User: The target is a KaiB domain-containing protein from Burkholderiales.

Target sequence: MTDDPRVPDFVDLRLYVTGATPASARAVVNARRFCETHLAGRYRLEVLDIGEHVEQATIDQIVAAPTLIRLAPLPQRRFIGDLSDAERLRRGLDPMPALQGLPAAGVPQ

Starting minibinder: SSSSSKQAALFEKKKKKAVKILRRRAADGGDDELEDQADSLEEHPEDFDPDSLRFFLENIDDDDD

Structure prediction before any mutation:
């Protein structure tokens, strides 16, 4: 009866931006839309300005902004750019695509 | 060439430096993600803020590139 309410496939994300530049603004919109479409109820998305968080960005090995980093589940994954390629995000943010891709009727030939 | 040509050349120099460092680190550690990041910087420079490269480049001065 006492089930842990934590979601086992919880996704922890951090998006580094540089103010309101066009690429950063697109990245925020694209990241929020992706999370609500595919990860609703099981994600955390934190948006950080890289100039305000230089030390944390160095720890996260951020090269440029905008960059989305998946902090959990491990391993960490980074997606540089405005995140306009939703298919790349879906593939990179889903750590077990083979298990999710199994059809209900069986393994495709 | 014009003043805007000099700004574009300066940006290209910073980008090439960042790409070179990323590819070197990828080779050293066998890290395919760093290669993917280097490819993105080269192929899609319009997808990022070029001024943001300075945060990365300032942090690696100690690596003696």
């Amino acid at each position: 009866m006492t089930d842990d309410p934590r979601v086992p496939d919880f996704v922890d994300l951090r998006l580094y931006v540089t103010g309101a530049t066009p690429a950063s603004a697109r990245a925020v919109v694209n990241a929020r839309r992706f999370c609500e479409t595919h990860l609703a109820g099981r994600y955390r998305l934190e948006v950080l300005d890289i100039g305000e968080h230089v030390e944390q960005a160095t720890i996260d090995q951020i090269v440029a902004a905008p960059t989305l980093i998946r902090l959990a589940p491990l391993p960490q994954r980074r997606f540089i750019g405005d995140l306009s390629d939703a298919e790349r995000l879906r593939r990179g943010l889903d750590p077990m695509p083979a298990l999710q891709g199994l059809p209900a009727a069986g393994v495709p030939q | 060439s014009s003043s805007s040509s000099k700004q574009a050349a300066l940006f290209e120099k910073k980008k090439k430096k960042a790409v070179k460092i990323l590819r070197r680190r990828a080779a050293d550690g066998g890290d395919d993600e760093l290669e993917d990041q280097a490819d993105s910087l080269e192929e899609h420079p319009e997808d990022f803020d070029p001024d943001s490269l300075r945060f990365f480049l300032e942090n690696i001065d100690d690596d003696d590139d």

Advisor: All structures and binding outcomes here are computed predictions, with no experimental measurement behind them.

User: The first step is S40T/F48Y. The binder's Ser40 grazes target Ile80 and Arg88, and its Phe48, in a loop, rests on target Ala64. What happens?

Advisor: The result is a better predicted binder and becomes the template. Thr40 settles against Ile80, while Tyr48 keeps Ala64 and also reaches Ile80. Covering more of that hydrophobic side chain probably helps, though either replacement could be responsible.

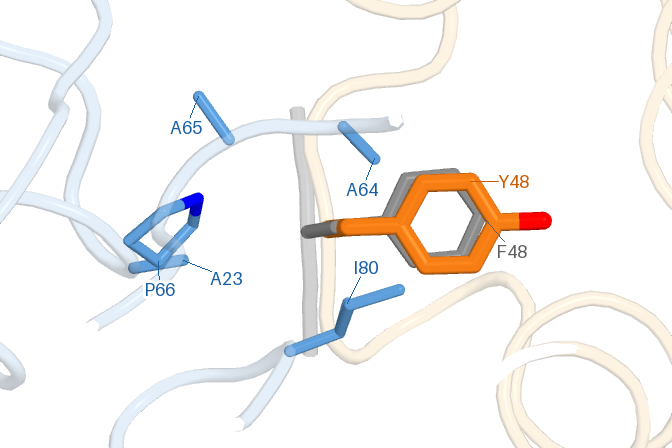
F48Y near target Ala64, Pro66 and Ile80, with the old side chain gray, the new one orange and target residues blue. These views use one predicted model apiece and draw its polar contacts as dashes; the text follows the consensus of the predictions, so the two can differ.

User: And D31H/E33M? Asp31 has no lasting contact with the target. Glu33, in helix 2, lies against target Arg77 and Arg78, forming a salt bridge and a hydrogen bond to the backbone of Arg78.

Advisor: This is a poorer predicted binder, so the template stays. His31 makes no contact either, and Met33 only brushes target Gln76, Arg77 and Arg78. Losing an acid beside these arginines is the likely cost, despite backbone hydrogen bonds gained elsewhere with target Arg26 and Asp82.

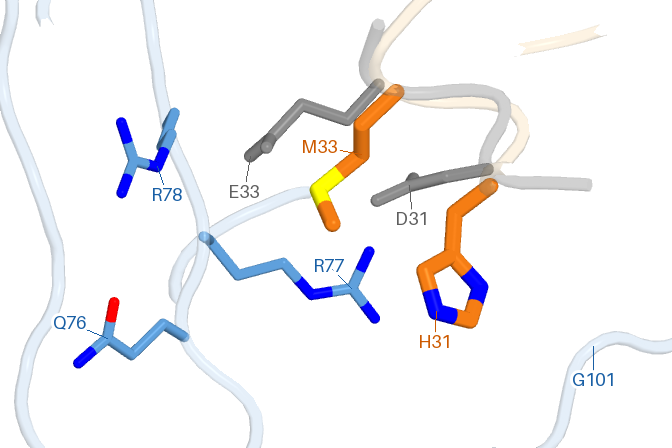
D31H/E33M, with target Gln76, Arg77 and Arg78.

User: What about S2P/F56Y? Ser2 is off the interface, and Phe56, in helix 3, sits on target Val63.

Advisor: It gives a better predicted binder, and both replacements carry forward. Pro2 stays off the interface, Tyr56 still covers Val63, and the binder's Asp47 gains a backbone hydrogen bond with target Asp82. The contacts at the replaced positions don't explain the gain.

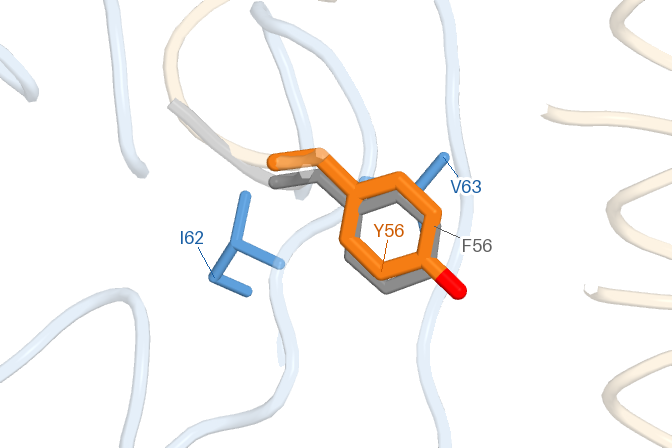
F56Y beside target Ile62 and Val63.

User: Next is D47N/D49L, in the loop before helix 3. Asp47 bonds backbone to backbone with target Asp82, which brings like charges close. Asp49 hydrogen-bonds to target Thr18 and pairs its backbone with target Ala65.

Advisor: The variant is a far poorer predicted binder and cannot be placed reliably on the target. Leucine cannot supply a side-chain hydrogen bond to Thr18, which may outweigh any relief from removing the charge at 47.

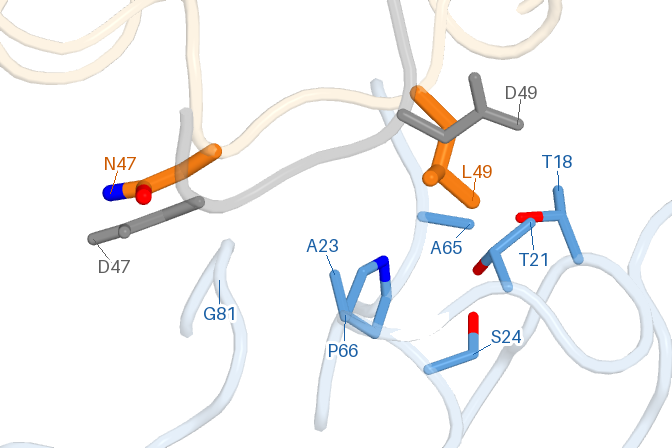
D47N/D49L overlaid on the template's pose, with target Thr18, Thr21, Ala65 and Gly81.

User: How does Y48I/N59V fare? Tyr48 spans target Ala64 and Ile80, and Asn59 lightly touches target Val54 and Thr58.

Advisor: It is a poorer predicted binder than the template. Val59 does rest on Thr58, but Ile48 only skims its surroundings, including Ala64 and Ile80. A short, branched side chain seems to fill that space less well than a ring.

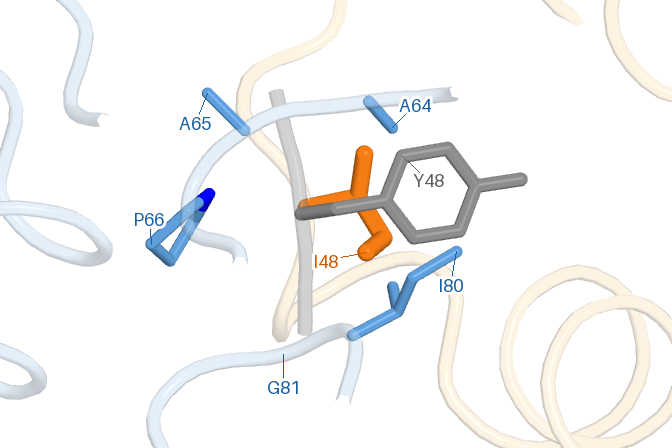
Y48I among target Ala64, Pro66 and Ile80.

User: Then F55L/Y56F, both in helix 3? Phe55 lies across target Ile50, Gly51 and Val54, and Tyr56 is on target Val63.

Advisor: That pair makes a far poorer predicted binder, with no dependable placement. Phe56 is compatible with the interface in the starting design, so suspicion falls on Leu55 or on the combination. Without a trustworthy structure, the cause remains open.

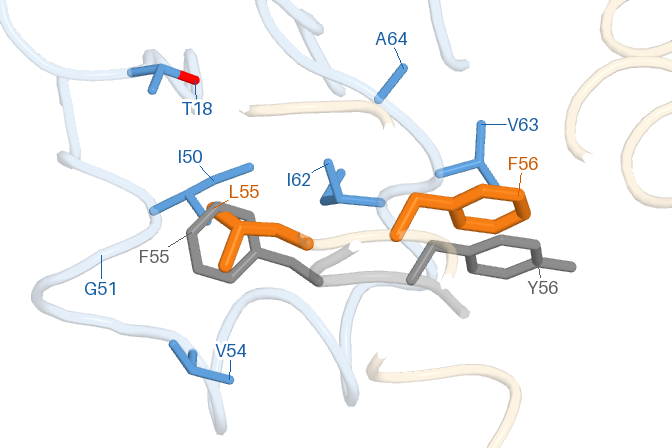
F55L/Y56F, with target Ile50, Gly51, Val54 and Val63.

User: F55Y/Y56A changes the same two residues, Phe55 on the target's Ile50 to Val54 patch and Tyr56 on its Val63. What comes of it?

Advisor: This too is a far poorer predicted binder. Tyr55 keeps the same partners and Ala56 still touches Val63, but a methyl group buries much less surface than a ring. That is a plausible cause, though the added hydroxyl at 55 could also matter.

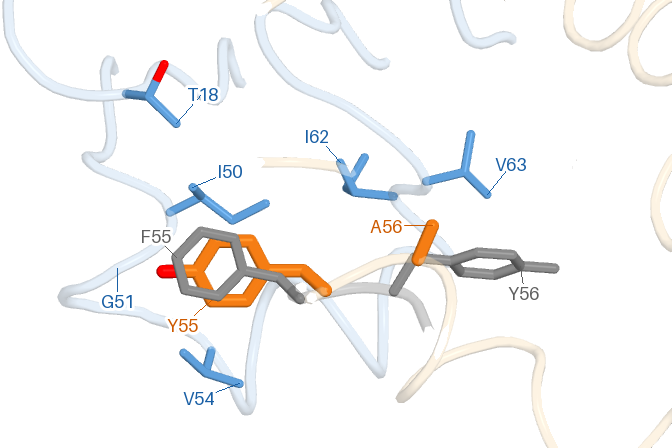
F55Y/Y56A, with target Ile50, Gly51, Val54 and Val63.

User: What of E46I/D49E? The loop residue Glu46 has no consistent target partner, while Asp49 holds target Thr18 and Ala65.

Advisor: The design is a far poorer predicted binder, and its pose shifts. Ile46 finds no partner, and Glu49 forms a salt bridge with target Arg26 in place of the old bonds. Binder Thr40, Asp47 and Tyr48 lose contacts as others appear elsewhere. Since the charge at 49 is unchanged, aspartate's shorter reach may be what counts.

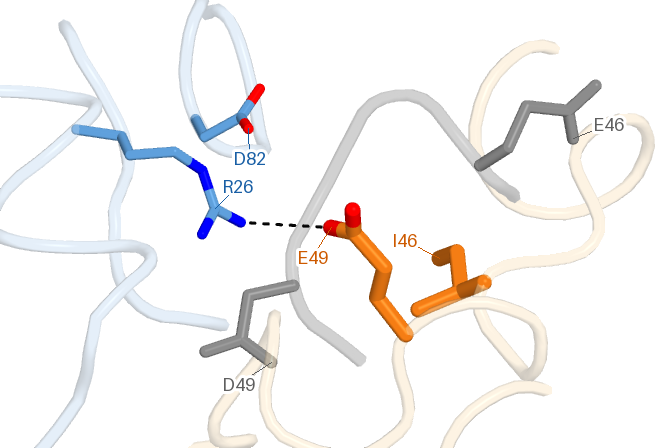
E46I/D49E with the template overlaid on the variant's pose, showing target Arg26 and Asp82.

User: Now T40W/F55V. Thr40 leans on target Ile80, and Phe55 on target Ile50, Gly51 and Val54.

Advisor: It is about as good a predicted binder as the template, which is kept. Trp40 touches Ile80 and target Arg88 and hydrogen-bonds to the Ile80 backbone. Val55 retains Ile50 and Val54 but loses Gly51. A gain may offset a loss, or both may be neutral. Either way, a ring at 55 is not essential in this pairing.

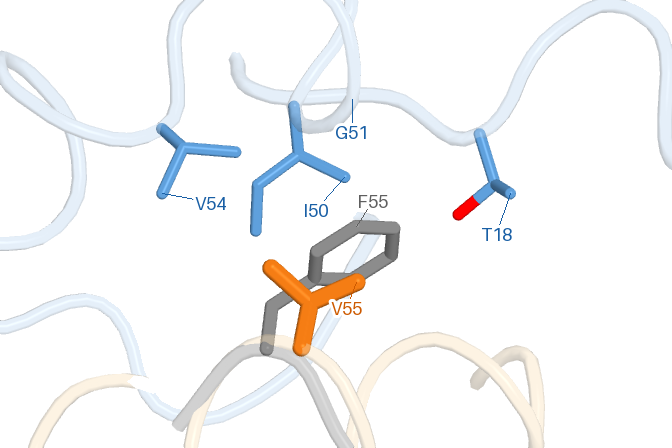
F55V near target Ile50, Gly51 and Val54.

User: And L41I/Y56M? Leu41, in helix 2, contacts target Ile80, and Tyr56 covers target Val63.

Advisor: Here the outcome is a far poorer predicted binder. Both new residues keep those partners, though binder Phe55 loses target Gly51. Flexible methionine may support helix 3 less well than a ring, or branched isoleucine may suit helix 2 less well. The contacts alone hardly account for so large a drop.

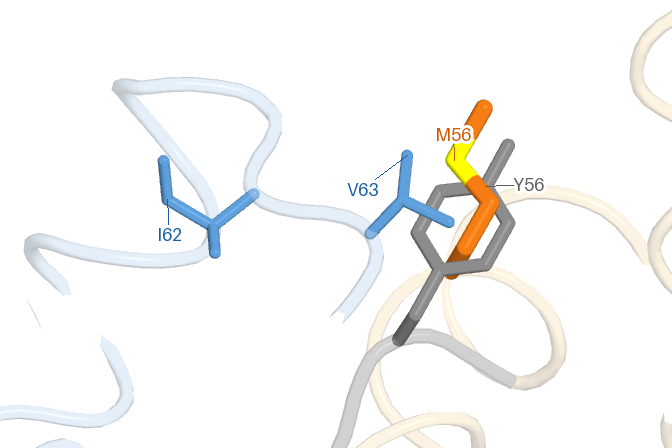
Y56M beside target Ile62 and Val63.

User: What does T40A/D49M do? Thr40 touches target Ile80, and Asp49 bonds to target Thr18 and Ala65.

Advisor: It yields a far poorer predicted binder whose position on the target is uncertain. Methionine is a poor substitute for aspartate as a hydrogen-bond partner for Thr18, and alanine offers Ile80 less surface. Both could contribute.

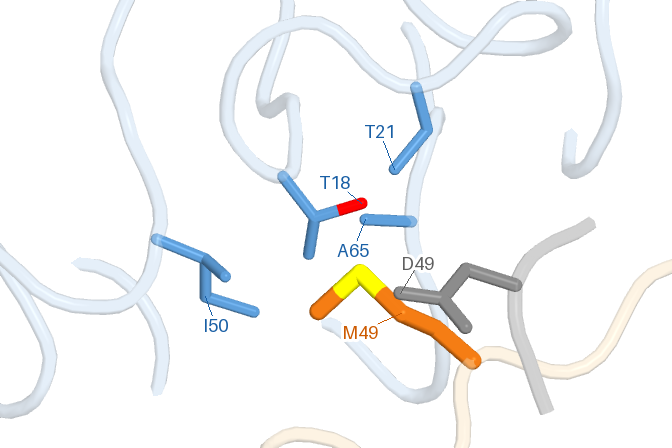
D49M overlaid on the template's pose, with target Thr18, Thr21 and Ala65.

User: Consider S3P/L53I. Ser3 is away from the interface, and Leu53, in helix 3, just brushes target Val63 and Ala64.

Advisor: This one is a better predicted binder and becomes the template. Pro3 makes no target contact, and Ile53 touches the same residues just as lightly. Binder Glu46 gains a backbone hydrogen bond to target Arg26, but that also appears in the poorer D31H/E33M variant, so the contacts give no clear explanation.

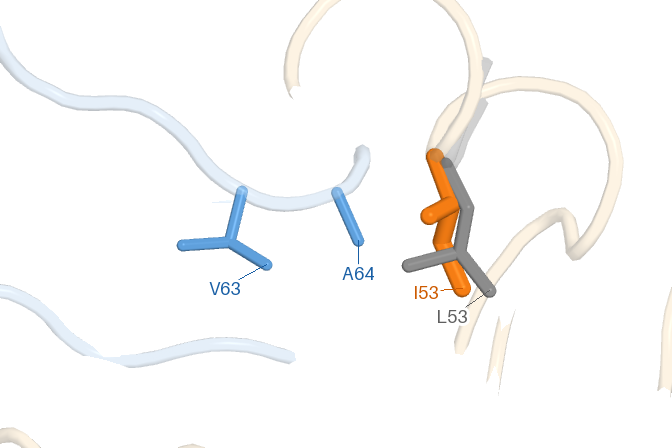
L53I next to target Val63 and Ala64.

User: How about K14N/D47I? Lys14, in helix 1, doesn't engage the target, and Asp47 sits near the like charge of target Asp82.

Advisor: The variant is neither a better nor a poorer predicted binder to any clear degree, and the template stands. Asn14 stays out of contact. Ile47 lies against target Gly81 and Asp82 and forms a backbone hydrogen bond with the latter. Position 47 apparently needs no acid, which points toward Leu49 as the trouble in D47N/D49L.

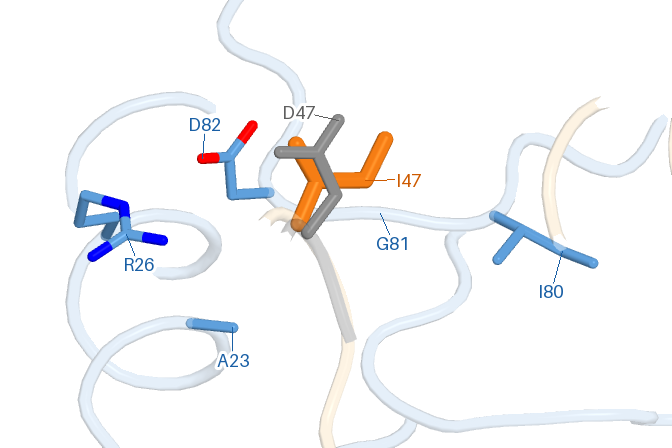
D47I near target Ile80, Gly81 and Asp82.

User: Next, D36R/D49H. Asp36, in helix 2, has no stable target contact. Asp49 bonds to target Thr18 and Ala65 and now also touches target Thr21.

Advisor: These replacements give a far poorer predicted binder. His49 keeps the backbone bond to Ala65 and touches both threonines, but the hydrogen bond to Thr18 is gone. Arg36 brings positive charge near target Arg77 and Arg88, and binder Glu46 loses target Arg26. The missing bonds and the repulsion may all contribute.

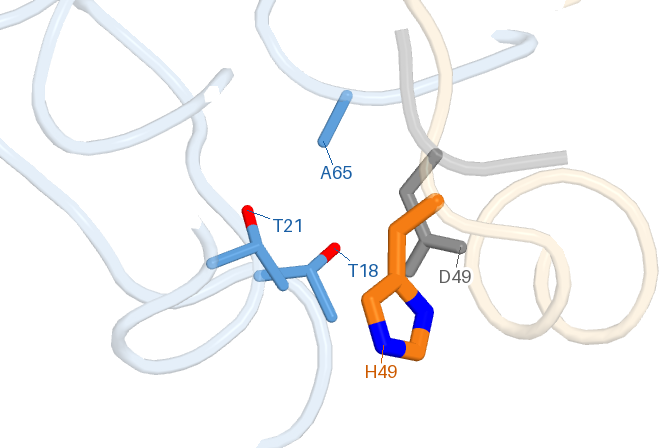
D49H with target Thr18, Thr21 and Ala65.

User: And D36N/Y56D? Asp36 has no regular partner on the target, and Tyr56 rests on target Val63.

Advisor: Again the design is a far poorer predicted binder. Neither new residue holds the target. Binder Phe55 leaves target Ile50 and Gly51 for Val63, and binder Tyr48 loses target Ala64. A small, charged side chain is ill suited to covering valine, which probably drives the rearrangement.

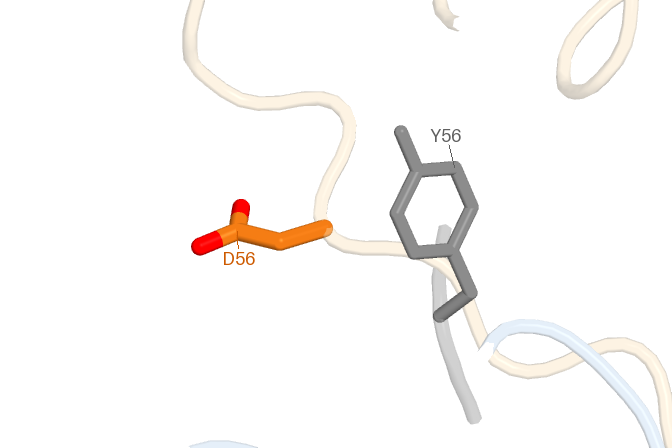
Y56D with the template overlaid on the variant's pose, and no target residue near enough to draw.

User: What about E33L/Q37M, in helix 2? Glu33 touches target Arg77 and has its salt bridge and hydrogen bond with target Arg78, while Gln37 lies on target Ile80.

Advisor: It is a far poorer predicted binder and is not kept. Met37 reaches target Val63 and Arg78 as well as Ile80, but Leu33 retains only Arg77. The binder's loop also loses target Arg26 and Thr21. As with Met33, added nonpolar surface seems unable to replace the glutamate's bonds.

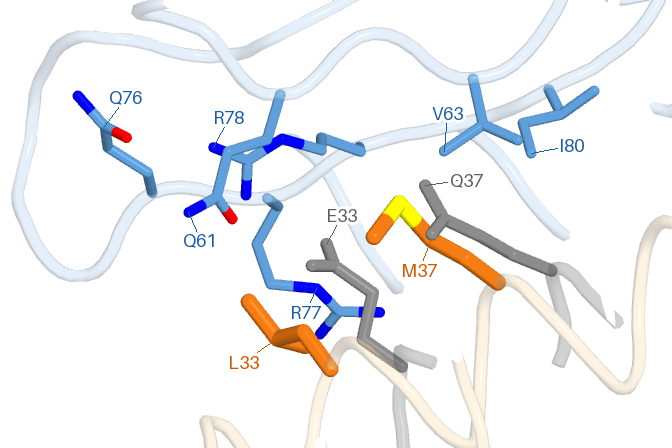
E33L/Q37M, with target Val63, Arg77, Arg78 and Ile80.

User: Which design comes out best, and what does this target want?

Advisor: The best carries S2P/S3P/S40T/F48Y/L53I/F56Y. It is a far better predicted binder than the start, with a confidently modelled interface.

Final sequence: SPPSSKQAALFEKKKKKAVKILRRRAADGGDDELEDQADTLEEHPEDYDPDSIRFYLENIDDDDD

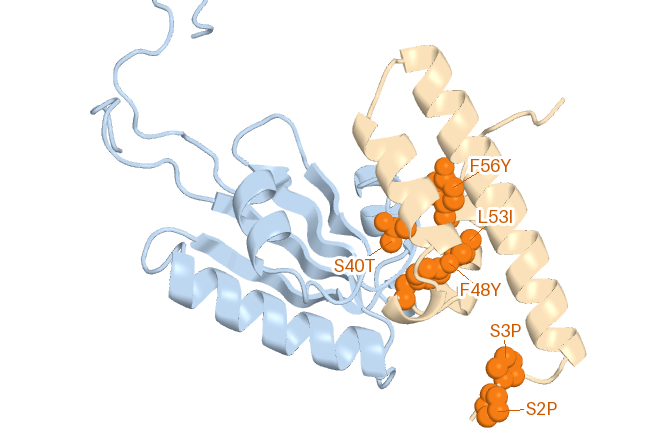
The final complex, with the target pale blue, the binder pale orange and side chains that differ from the start as orange spheres.

The predictions favor a hydrophobic contact surface held by precisely placed acids, although every step pairs replacements, so single-position preferences are inferences. Binder Asp49 bonds to target Thr18 and Ala65, and every variant that replaces it fares far worse, even with glutamate. Binder Glu33 suits target Arg78 better than the nonpolar residues tried.

Aromatic rings are favored at binder position 48, against target Ala64 and Ile80, and at 56, over target Val63. Binder Phe55 covers the target's Ile50 to Val54 patch, though valine is tolerated alongside Trp40. Binder Gln37, Thr40 and Leu41 gather around target Ile80, while Leu22, Ser52 and Asn59 meet target Val63, Ala65 and Thr58, respectively. Positions 40 and 47 appear to have room for variation.

The predictions argue against replacing the acids at 33 and 49, giving up the rings at 48 and 56, or placing positive charge at 36 near the target's arginines.